# A minibinder interface on the malonate decarboxylase acyl carrier protein

The surface covered by the binder comprised one helix of the target, the strands beside it and several adjoining loops. The target was the malonate decarboxylase acyl carrier protein from Pseudomonadota, and the binder was an 82-residue miniprotein with two strands and three helices.

Target sequence: METLSFEFPAGQPPKGRALVGVVGSGDLEVLLEPGSPGKLSIQVVTSVNGASLRWKHLFERMFDGQTPPALSIDIHDFGATPGVVRLRLEQGFEEIGHD

Starting binder sequence: QNANEIRERTDKNGDPVTTIGSAAVQRIIKPLGAIEDAGKDHRKENEALLKKLEADAKKLSPAQRRMAEQTIRIAKRRLREQ

Modelled complex:
């Protein structure tokens, strides 16, 4: 089990929070909460060792050159593929940005 | 609007929503993840699979159905943008 941390520049924190995902093989749980202004913080606890570059590249593709909301994101991963991870994150962003 | 609308996504005890029937929900989310990973090269197969997954989602409990249908909507949007 590995714990990974990532940070990206961000905008303002949202007012809401969201929890998405389910416990189970090939899925993940994602908790999204308002964070410190200007910063998107992501912590990943994953059952898959040695995947840190895969997580880094996924987040870079999502957030480099963007101004996401300032969030604290906690991920508990149970072996999700990049596609599943991306879908769960997009689900979380949609729930928080639900206006 | 305000943060109170987000609270509809927690259970009555204030705990985050986590679907207990994970195997049933995973039958929807994992194929959707594979569609996201595969991209546009399999458009017709992906469209047929999406229709099947929509039908399967209607058989889930209300909480699981909401999660599954939301995820299907997101996958459709992303497939369209590829």
């Amino acid at each position: 089990m590995e714990t990974l941390s990532f940070e990206f520049p961000a905008g303002q924190p949202p007012k809401g929070r969201a929890l998405v995902g389910v416990v189970g093989s090939g899925d993940l749980e994602v908790l999204l909460e308002p964070g410190s202004p200007g910063k998107l913080s992501i912590q990943v606890v994953t059952s898959v060792n040695g995947a840190s570059l895969r997580w880094k590249h996924l987040f870079e593709r999502m957030f480099d050159g963007q101004t996401p909301p300032a969030l604290s994101i906690d991920i508990h991963d149970f072996g999700a593929t990049p596609g599943v991870v991306r879908l769960r994150l997009e689900q979380g962003f949609e729930e928080i940005g639900h206006d | 609007q305000n943060a109170n609308e987000i609270r509809e996504r927690t259970d009555k005890n204030g705990d985050p929503v986590t679907t207990i029937g994970s195997a049933a929900v995973q039958r929807i989310i994992k194929p959707l993840g594979a569609i996201e990973d595969a991209g546009k090269d399999h458009r017709k197969e992906n469209e047929a699979l999406l229709k099947k997954l929509e039908a399967d989602a209607k058989k889930l409990s209300p909480a699981q159905r909401r999660m599954a249908e939301q995820t299907i909507r997101i996958a459709k949007r992303r497939l369209r943008e590829q």

Each mutant was compared with its parent, the best design up to that point, and its swaps were carried forward only if it ranked higher. All structures, and all judgments of gained, lost or preserved binding, were computed rather than measured.

## Helix 1 and the target's helix

The K30L mutant was built from the starting design, in which Lys30 of helix 1 hydrogen-bonded to the backbone of the target's Ser25 and rested against its Gly26. Toward the target, it was predicted to be neither stronger nor weaker, and the parent was retained. The mutant could not be placed reliably, so the result only tentatively suggested that the lysine's hydrogen bond was dispensable.

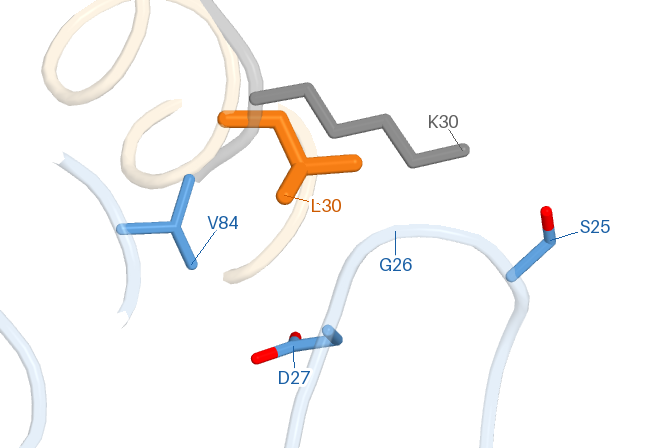
K30L near target Ser25, Gly26, Asp27 and Val84, with the old side chain in gray, the new one in orange and the target's residues in blue. Only one of the repeated predictions is pictured each time, with dashes for its possible hydrogen bonds; a bond that most other predictions lack is treated as absent in the text.

I29Q/E54I replaced the binder's Ile29, which lay against target Arg88, and Glu54 of helix 2, which had no persistent partner on the target. The mutant showed reduced predicted binding and was set aside. Its position on the target was uncertain. A polar amide may have been a poor substitute for isoleucine against the aliphatic stem of the arginine, but the effects of the two swaps could not be separated.

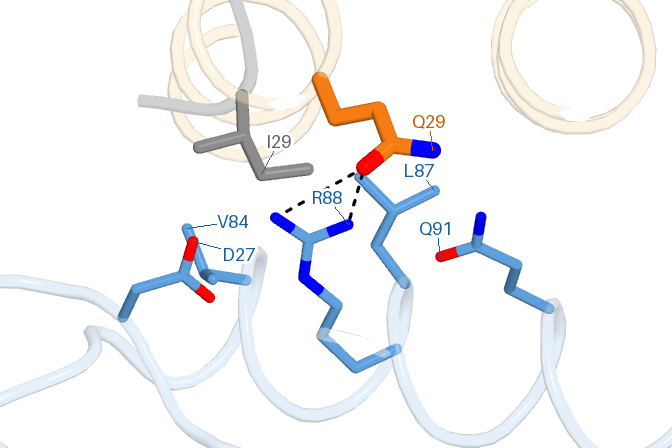
I29Q among target Asp27, Val84, Leu87, Arg88 and Gln91.

E36L removed a helix 1 glutamate that touched target Gly83 and Arg86 and formed a salt bridge with the latter. In terms of predicted binding, the swap made the binder far superior to the parent, and this mutant became the new parent. The binder shifted on the target, with Leu36 settling against target Gly83 and Leu87, while binder Ile29 and Ile74 also reached Leu87. A nonpolar cluster around that target leucine was probably worth more than the salt bridge, since a carboxylate held at an interface must give up favorable contacts with water.

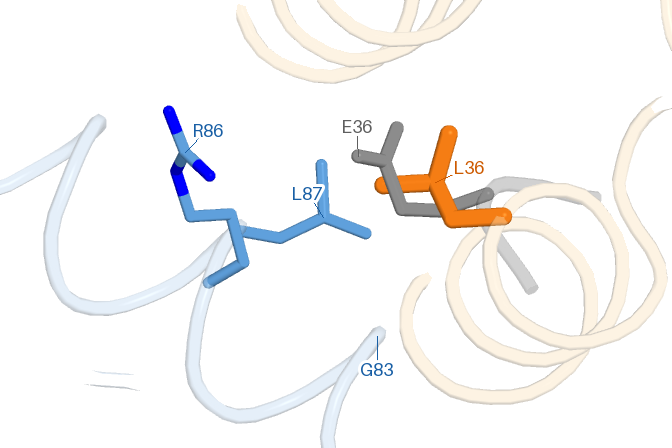
E36L beside target Gly83, Arg86 and Leu87.

The I29Y mutant was built from this parent, whose Ile29 contacted target Leu87 and Arg88. Toward the target, it was predicted to be much the weaker binder, and isoleucine was kept. No dependable model of the complex emerged. Together with the earlier glutamine mutant, the result suggested a site suited to a compact aliphatic side chain, with little tolerance for a bulky ring or a polar tip.

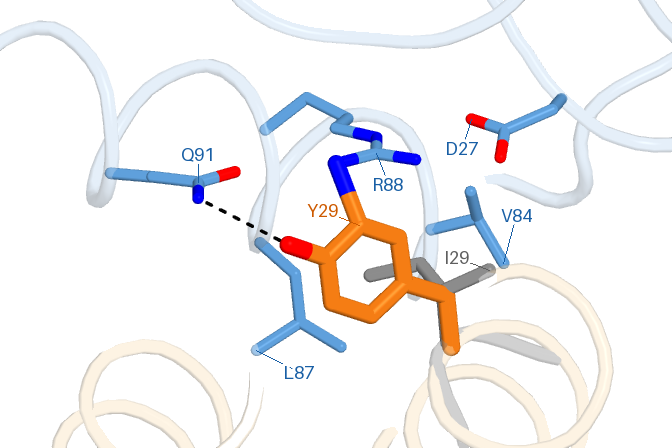
I29Y with target Asp27, Val84, Leu87, Arg88 and Gln91.

T18S/L36P altered Thr18 of strand 2, which shared a backbone hydrogen bond with target Leu19 and touched target Glu95, and Leu36, which lay on target Gly83 and Leu87. The mutant showed sharply reduced binding in the calculations and was dropped. Its contacts could not be assigned with confidence. Proline lacks the amide hydrogen that a helix uses and may have distorted helix 1 while removing the leucine's packing, although a contribution from the serine could not be excluded.

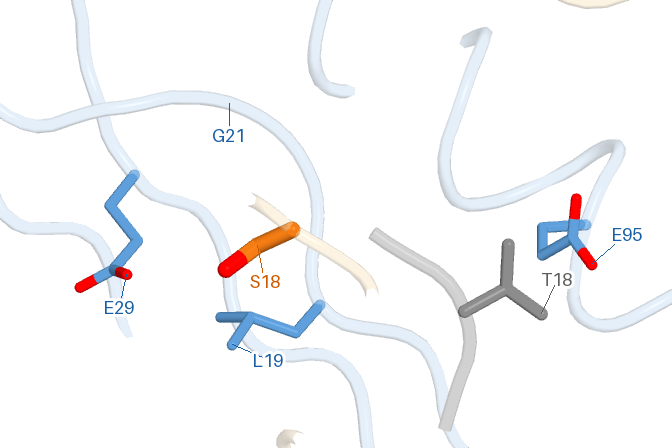
T18S in a superposition, with target Leu19, Gly21, Glu29 and Glu95.

## The periphery and the target's Ser25 loop

K12M changed a binder loop residue that only grazed the target's Lys15. In terms of modelled binding, the swap left the binder inferior to the parent, and it was not kept. Met12 found no lasting partner on the target, and the contacts did not explain the loss.

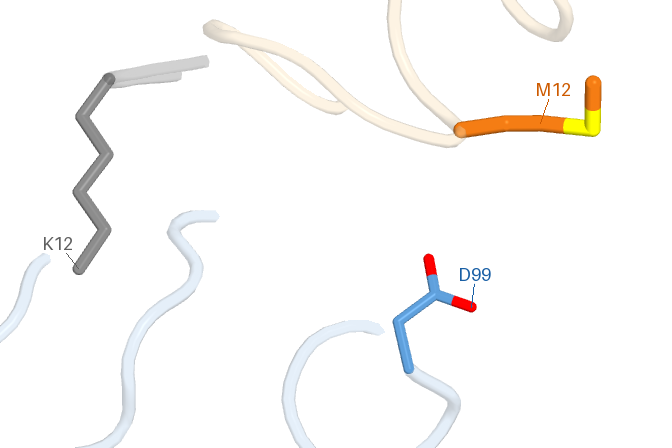
K12M in a superposition, with target Asp99.

The D11W/K30T mutant was built from the same parent, in which Asp11 of strand 1 brushed target Arg17 and Lys30 engaged target Ser25 and Gly26. Toward the target, it was computed to be the weaker binder and was discarded. Trp11 made no stable contact, and Thr30 scarcely reached target Val84. New interactions appeared elsewhere, including a salt bridge from binder Arg7 to target Glu29, but binder Ile29 parted from target Leu87. The losses along helix 1 may have outweighed the gains, though neither swap was tested alone.

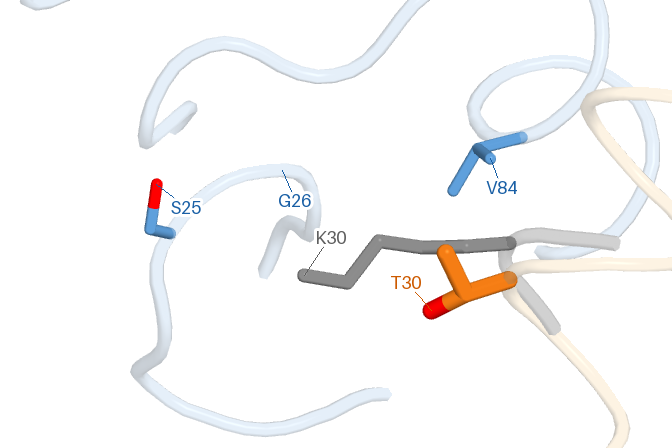
K30T near target Ser25, Gly26 and Val84.

K30Y put an aromatic ring in place of the same lysine, next to target Ser25 and Gly26. The mutant showed lower predicted affinity, so the lysine stayed. Tyr30 preserved both the hydrogen bond and the packing of the old residue, yet binder Ile29 again lost touch with target Leu87. Accommodating the ring may therefore have disturbed the neighboring nonpolar contact.

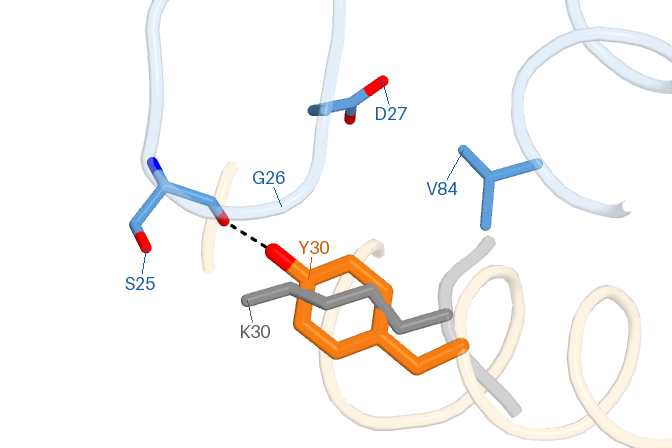
K30Y with target Ser25, Gly26, Asp27 and Val84.

N4Y/A75K combined a swap at the binder's Asn4, a loop residue without a regular target contact, with one at Ala75 of helix 3, which lightly touched target Leu87. In terms of binding the target, the pair was predicted to make the binder far inferior to the parent, and it was rejected. The bound arrangement remained unresolved. A long, charged lysine could have crowded the cluster around target Leu87, but the tyrosine's share of the effect was unknown.

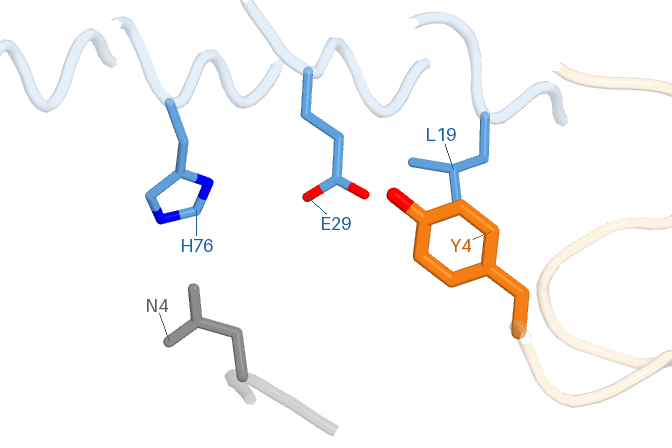
N4Y in a superposition, with target Leu19, Glu29 and His76.

## Helix 3 and the binder's strands

The R78L mutant was built from a parent in which Arg78 of helix 3 pressed against target Arg86, bringing like charges close together. Toward the target, it was predicted to be the stronger binder, and R78L was carried forward alongside E36L. Leu78 lay against target Arg86 and Glu90. Farther away, binder Asp11 met target Arg17, and binder Ile20 formed a backbone hydrogen bond with target Gly21. Leucine probably relieved the repulsion while still covering the methylene groups of the target's charged side chains.

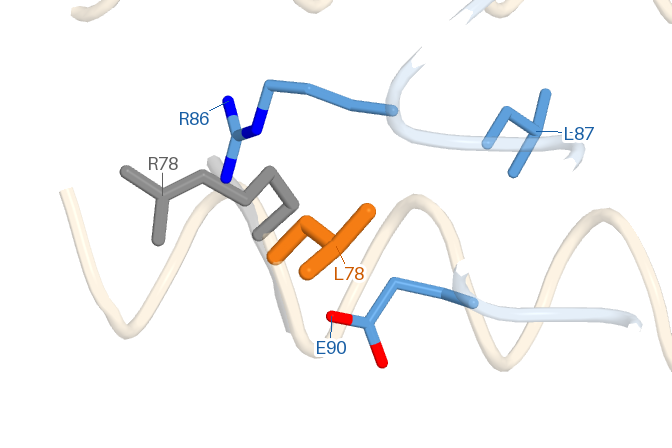
R78L beside target Arg86, Leu87 and Glu90.

I6L/G21T changed both binder strands: Ile6 had no consistent target contact in this parent, and Gly21 only skimmed the target's Gly21 and Val22. The mutant showed essentially unchanged predicted binding and was not adopted. Leu6 remained unengaged, and Thr21 just reached target Val22. Binder Arg9 gained packing on target Leu19 and a salt bridge to target Glu29, whereas binder Thr18 and Ile20 lost contacts, including the latter's backbone hydrogen bond. These changes may have roughly cancelled.

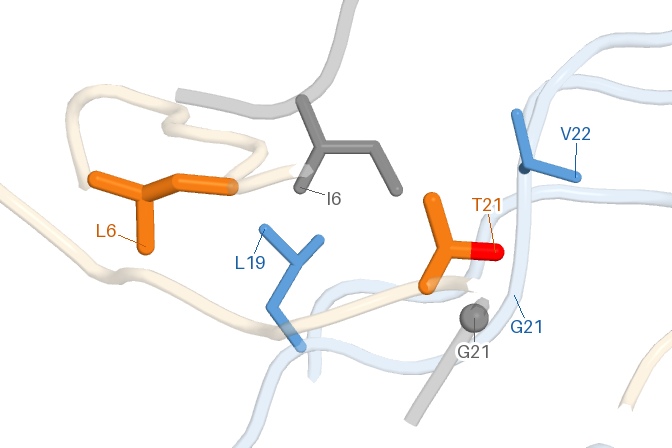
I6L/G21T with target Leu19, Gly21 and Val22.

E8T replaced a strand 1 glutamate that made no sustained contact with the target. In terms of expected binding, the swap left the binder on par with the parent, which was retained. Thr8 was equally uninvolved, which probably accounted for the tolerance. The same exchange of strand contacts appeared as in the preceding mutant, suggesting that it was not specific to either set of swaps.

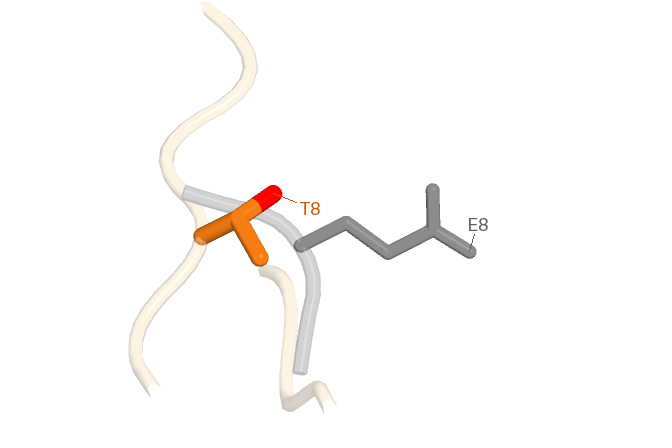
E8T, with no target residue near enough to be drawn.

## Helix 1 contacts and the target's sheet

K30L was built again, now from the parent carrying E36L/R78L, where Lys30 still bonded to the backbone of target Ser25 and touched target Gly26. Toward the target, the mutant was computed to be neither stronger nor weaker, and the parent stood. This time Leu30 could be placed, against target Asp27 and Val84. Binder Arg9 paired with target Glu29, while binder Ile20 and Thr71 lost interactions with target Gln91. The leucine's packing apparently made up for the lysine's hydrogen bond without exceeding it.

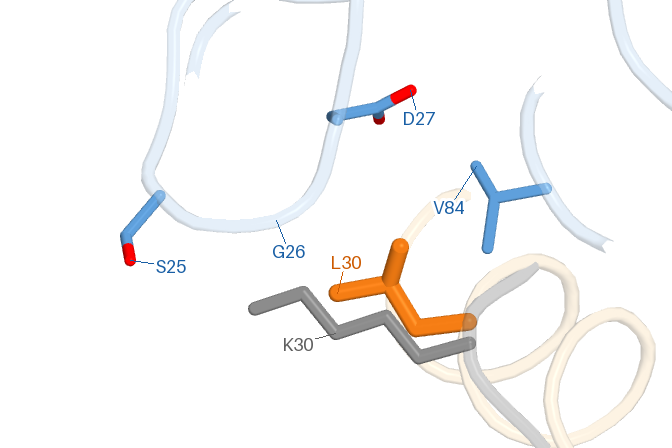
K30L among target Ser25, Gly26, Asp27 and Val84.

D37L removed a helix 1 aspartate that hydrogen-bonded to target Thr81 and to the backbone of target Gly83. The mutant showed reduced binding in the predictions, and aspartate was kept. Leu37 rested on target Thr81 and Pro82, and contacts along the binder's strands were rearranged. Backbone amides at the start of a helix, as here in the target, lack partners within it and favor a nearby carboxylate, so nonpolar packing was probably an inadequate replacement.

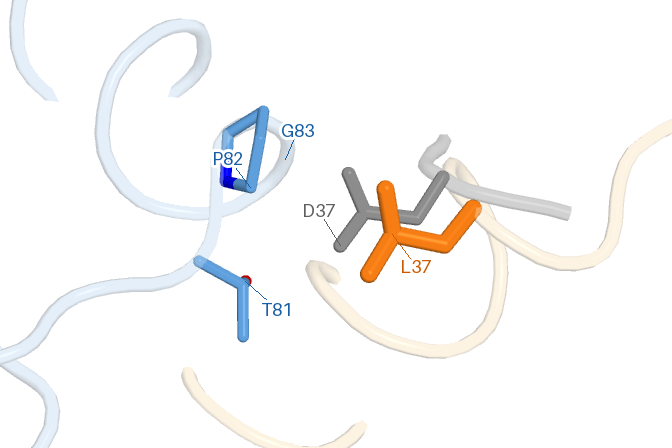
D37L next to target Thr81, Pro82 and Gly83.

I6W enlarged a strand 1 residue that had no settled partner on the target. In terms of predicted binding, it put the binder on par with the parent and was not carried forward. Trp6 reached target Leu31, but the binder moved, separating its Asp11 and Val17 from target Arg17 and its Thr18 from target Glu95. The new contact seemed to come at the expense of existing ones.

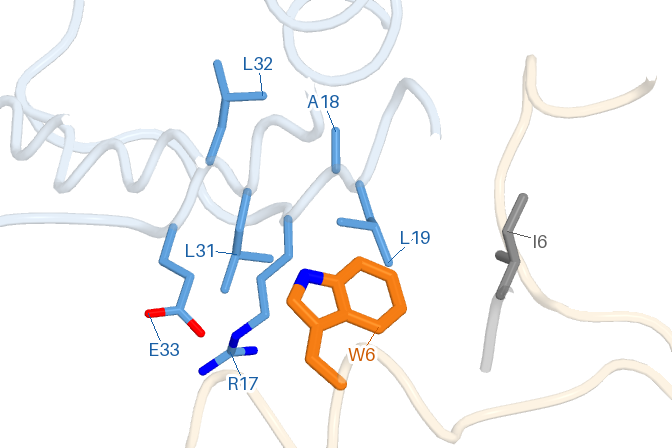
I6W in a superposition, with target residues including Arg17, Leu19, Leu31 and Glu33.

The L36R mutant was built from the same parent, whose Leu36 sat against target Gly83. Toward the target, it was predicted to be by far the weaker binder, and leucine remained. Arg36 still touched Gly83 but brought its positive charge near target Arg86, and the binder shifted and lost strand contacts with target Arg17 and Glu95. Repulsion probably contributed, yet glutamate had also ranked far below leucine here, so the site appeared to prefer a nonpolar side chain to either charge.

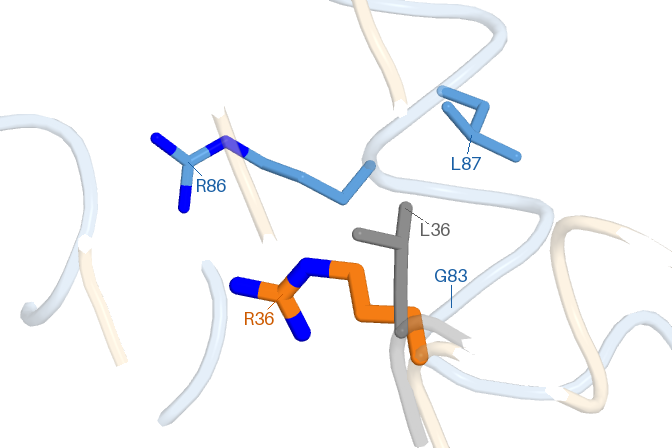
L36R beside target Gly83, Arg86 and Leu87.

G21H/K30L replaced the strand 2 glycine that skimmed target Gly21 and Val22, along with the lysine that engaged target Ser25 and Gly26. The mutant showed improved predicted binding and became the parent. His21 lay against target Val22, and Leu30 against target Asp27 and Val84. Binder Arg9 again engaged target Leu19 and Glu29 as binder Thr18 and Ile20 gave up contacts. Because K30L alone had been neutral in the same parent, the gain pointed to the histidine, either by itself or in concert with the leucine. Its ring may have covered target Val22 better than glycine or threonine could.

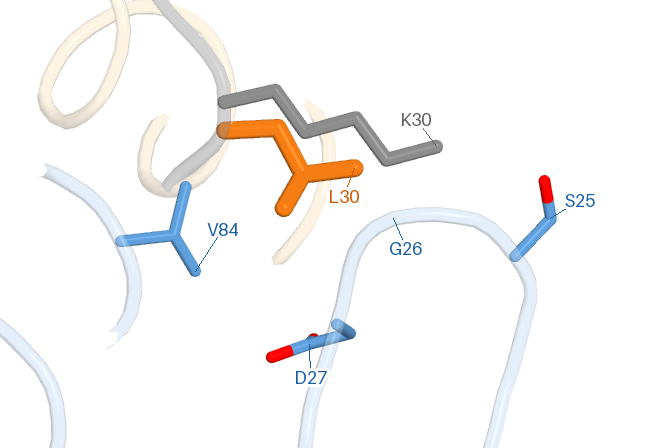
K30L with target Ser25, Gly26, Asp27 and Val84.

R9Q removed a strand 1 arginine that lay across target Leu19 and Glu29 and formed salt bridges with target Glu29 and Asp74. In terms of computed binding, the swap made the binder inferior to the parent, and it was rejected. Gln9 held no steady contact, and binder Arg7 and Lys12 lost their hold on target Val22 and Glu33, respectively. The binder's helices regained contacts with target Leu87 and Gln91, evidently without compensating. Glutamine, shorter and neutral, was probably unable to span the acidic pair.

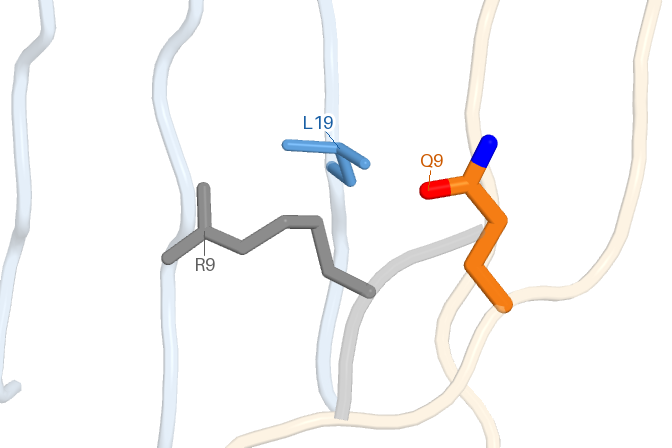
R9Q in a superposition, with target Leu19.

## The interface as a whole

The best design of the series carried G21H/K30L/E36L/R78L. It was predicted to bind far better than the starting design, and its interface was modelled with confidence.

Final binder sequence: QNANEIRERTDKNGDPVTTIHSAAVQRIILPLGAILDAGKDHRKENEALLKKLEADAKKLSPAQRRMAEQTIRIAKRLLREQ

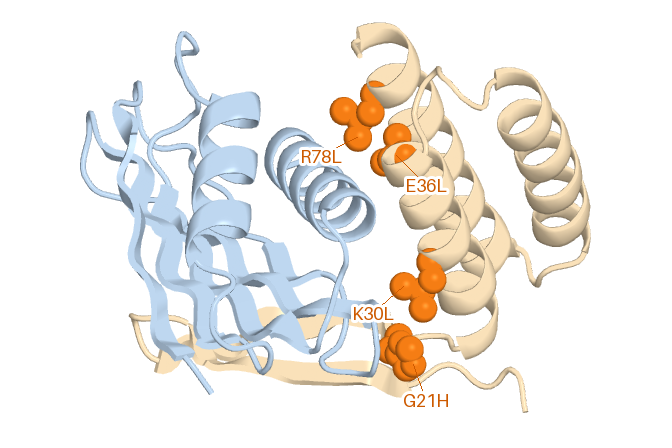
The final complex, with the target in pale blue, the binder in pale orange and the side chains that differ from the start as orange spheres.

Along the target's helix, the predictions favored aliphatic side chains of moderate size, even beside charged target residues. Leucine at binder position 36, over target Gly83, gave the largest gain, and leucine at position 78 was preferred to arginine beside target Arg86. Ile29 was best left in place, while binder Leu32 and Ile74 covered target Leu87 in the final model. Position 30 accepted lysine or leucine but fared worse with tyrosine.

Charge was favored where it met well-placed partners: aspartate at binder position 37 against target Thr81 and the Gly83 backbone, and arginine at position 9 against target Glu29 and Asp74. Histidine at position 21, over target Val22, was favored at least in the company of Leu30, and lysine was preferred to methionine at position 12. The predictions argued against positive charge beside target Arg86, either charge at position 36 and tyrosine at position 29. Less certainly, because each came with another swap, they also disfavored glutamine at position 29, proline at position 36 and lysine at position 75.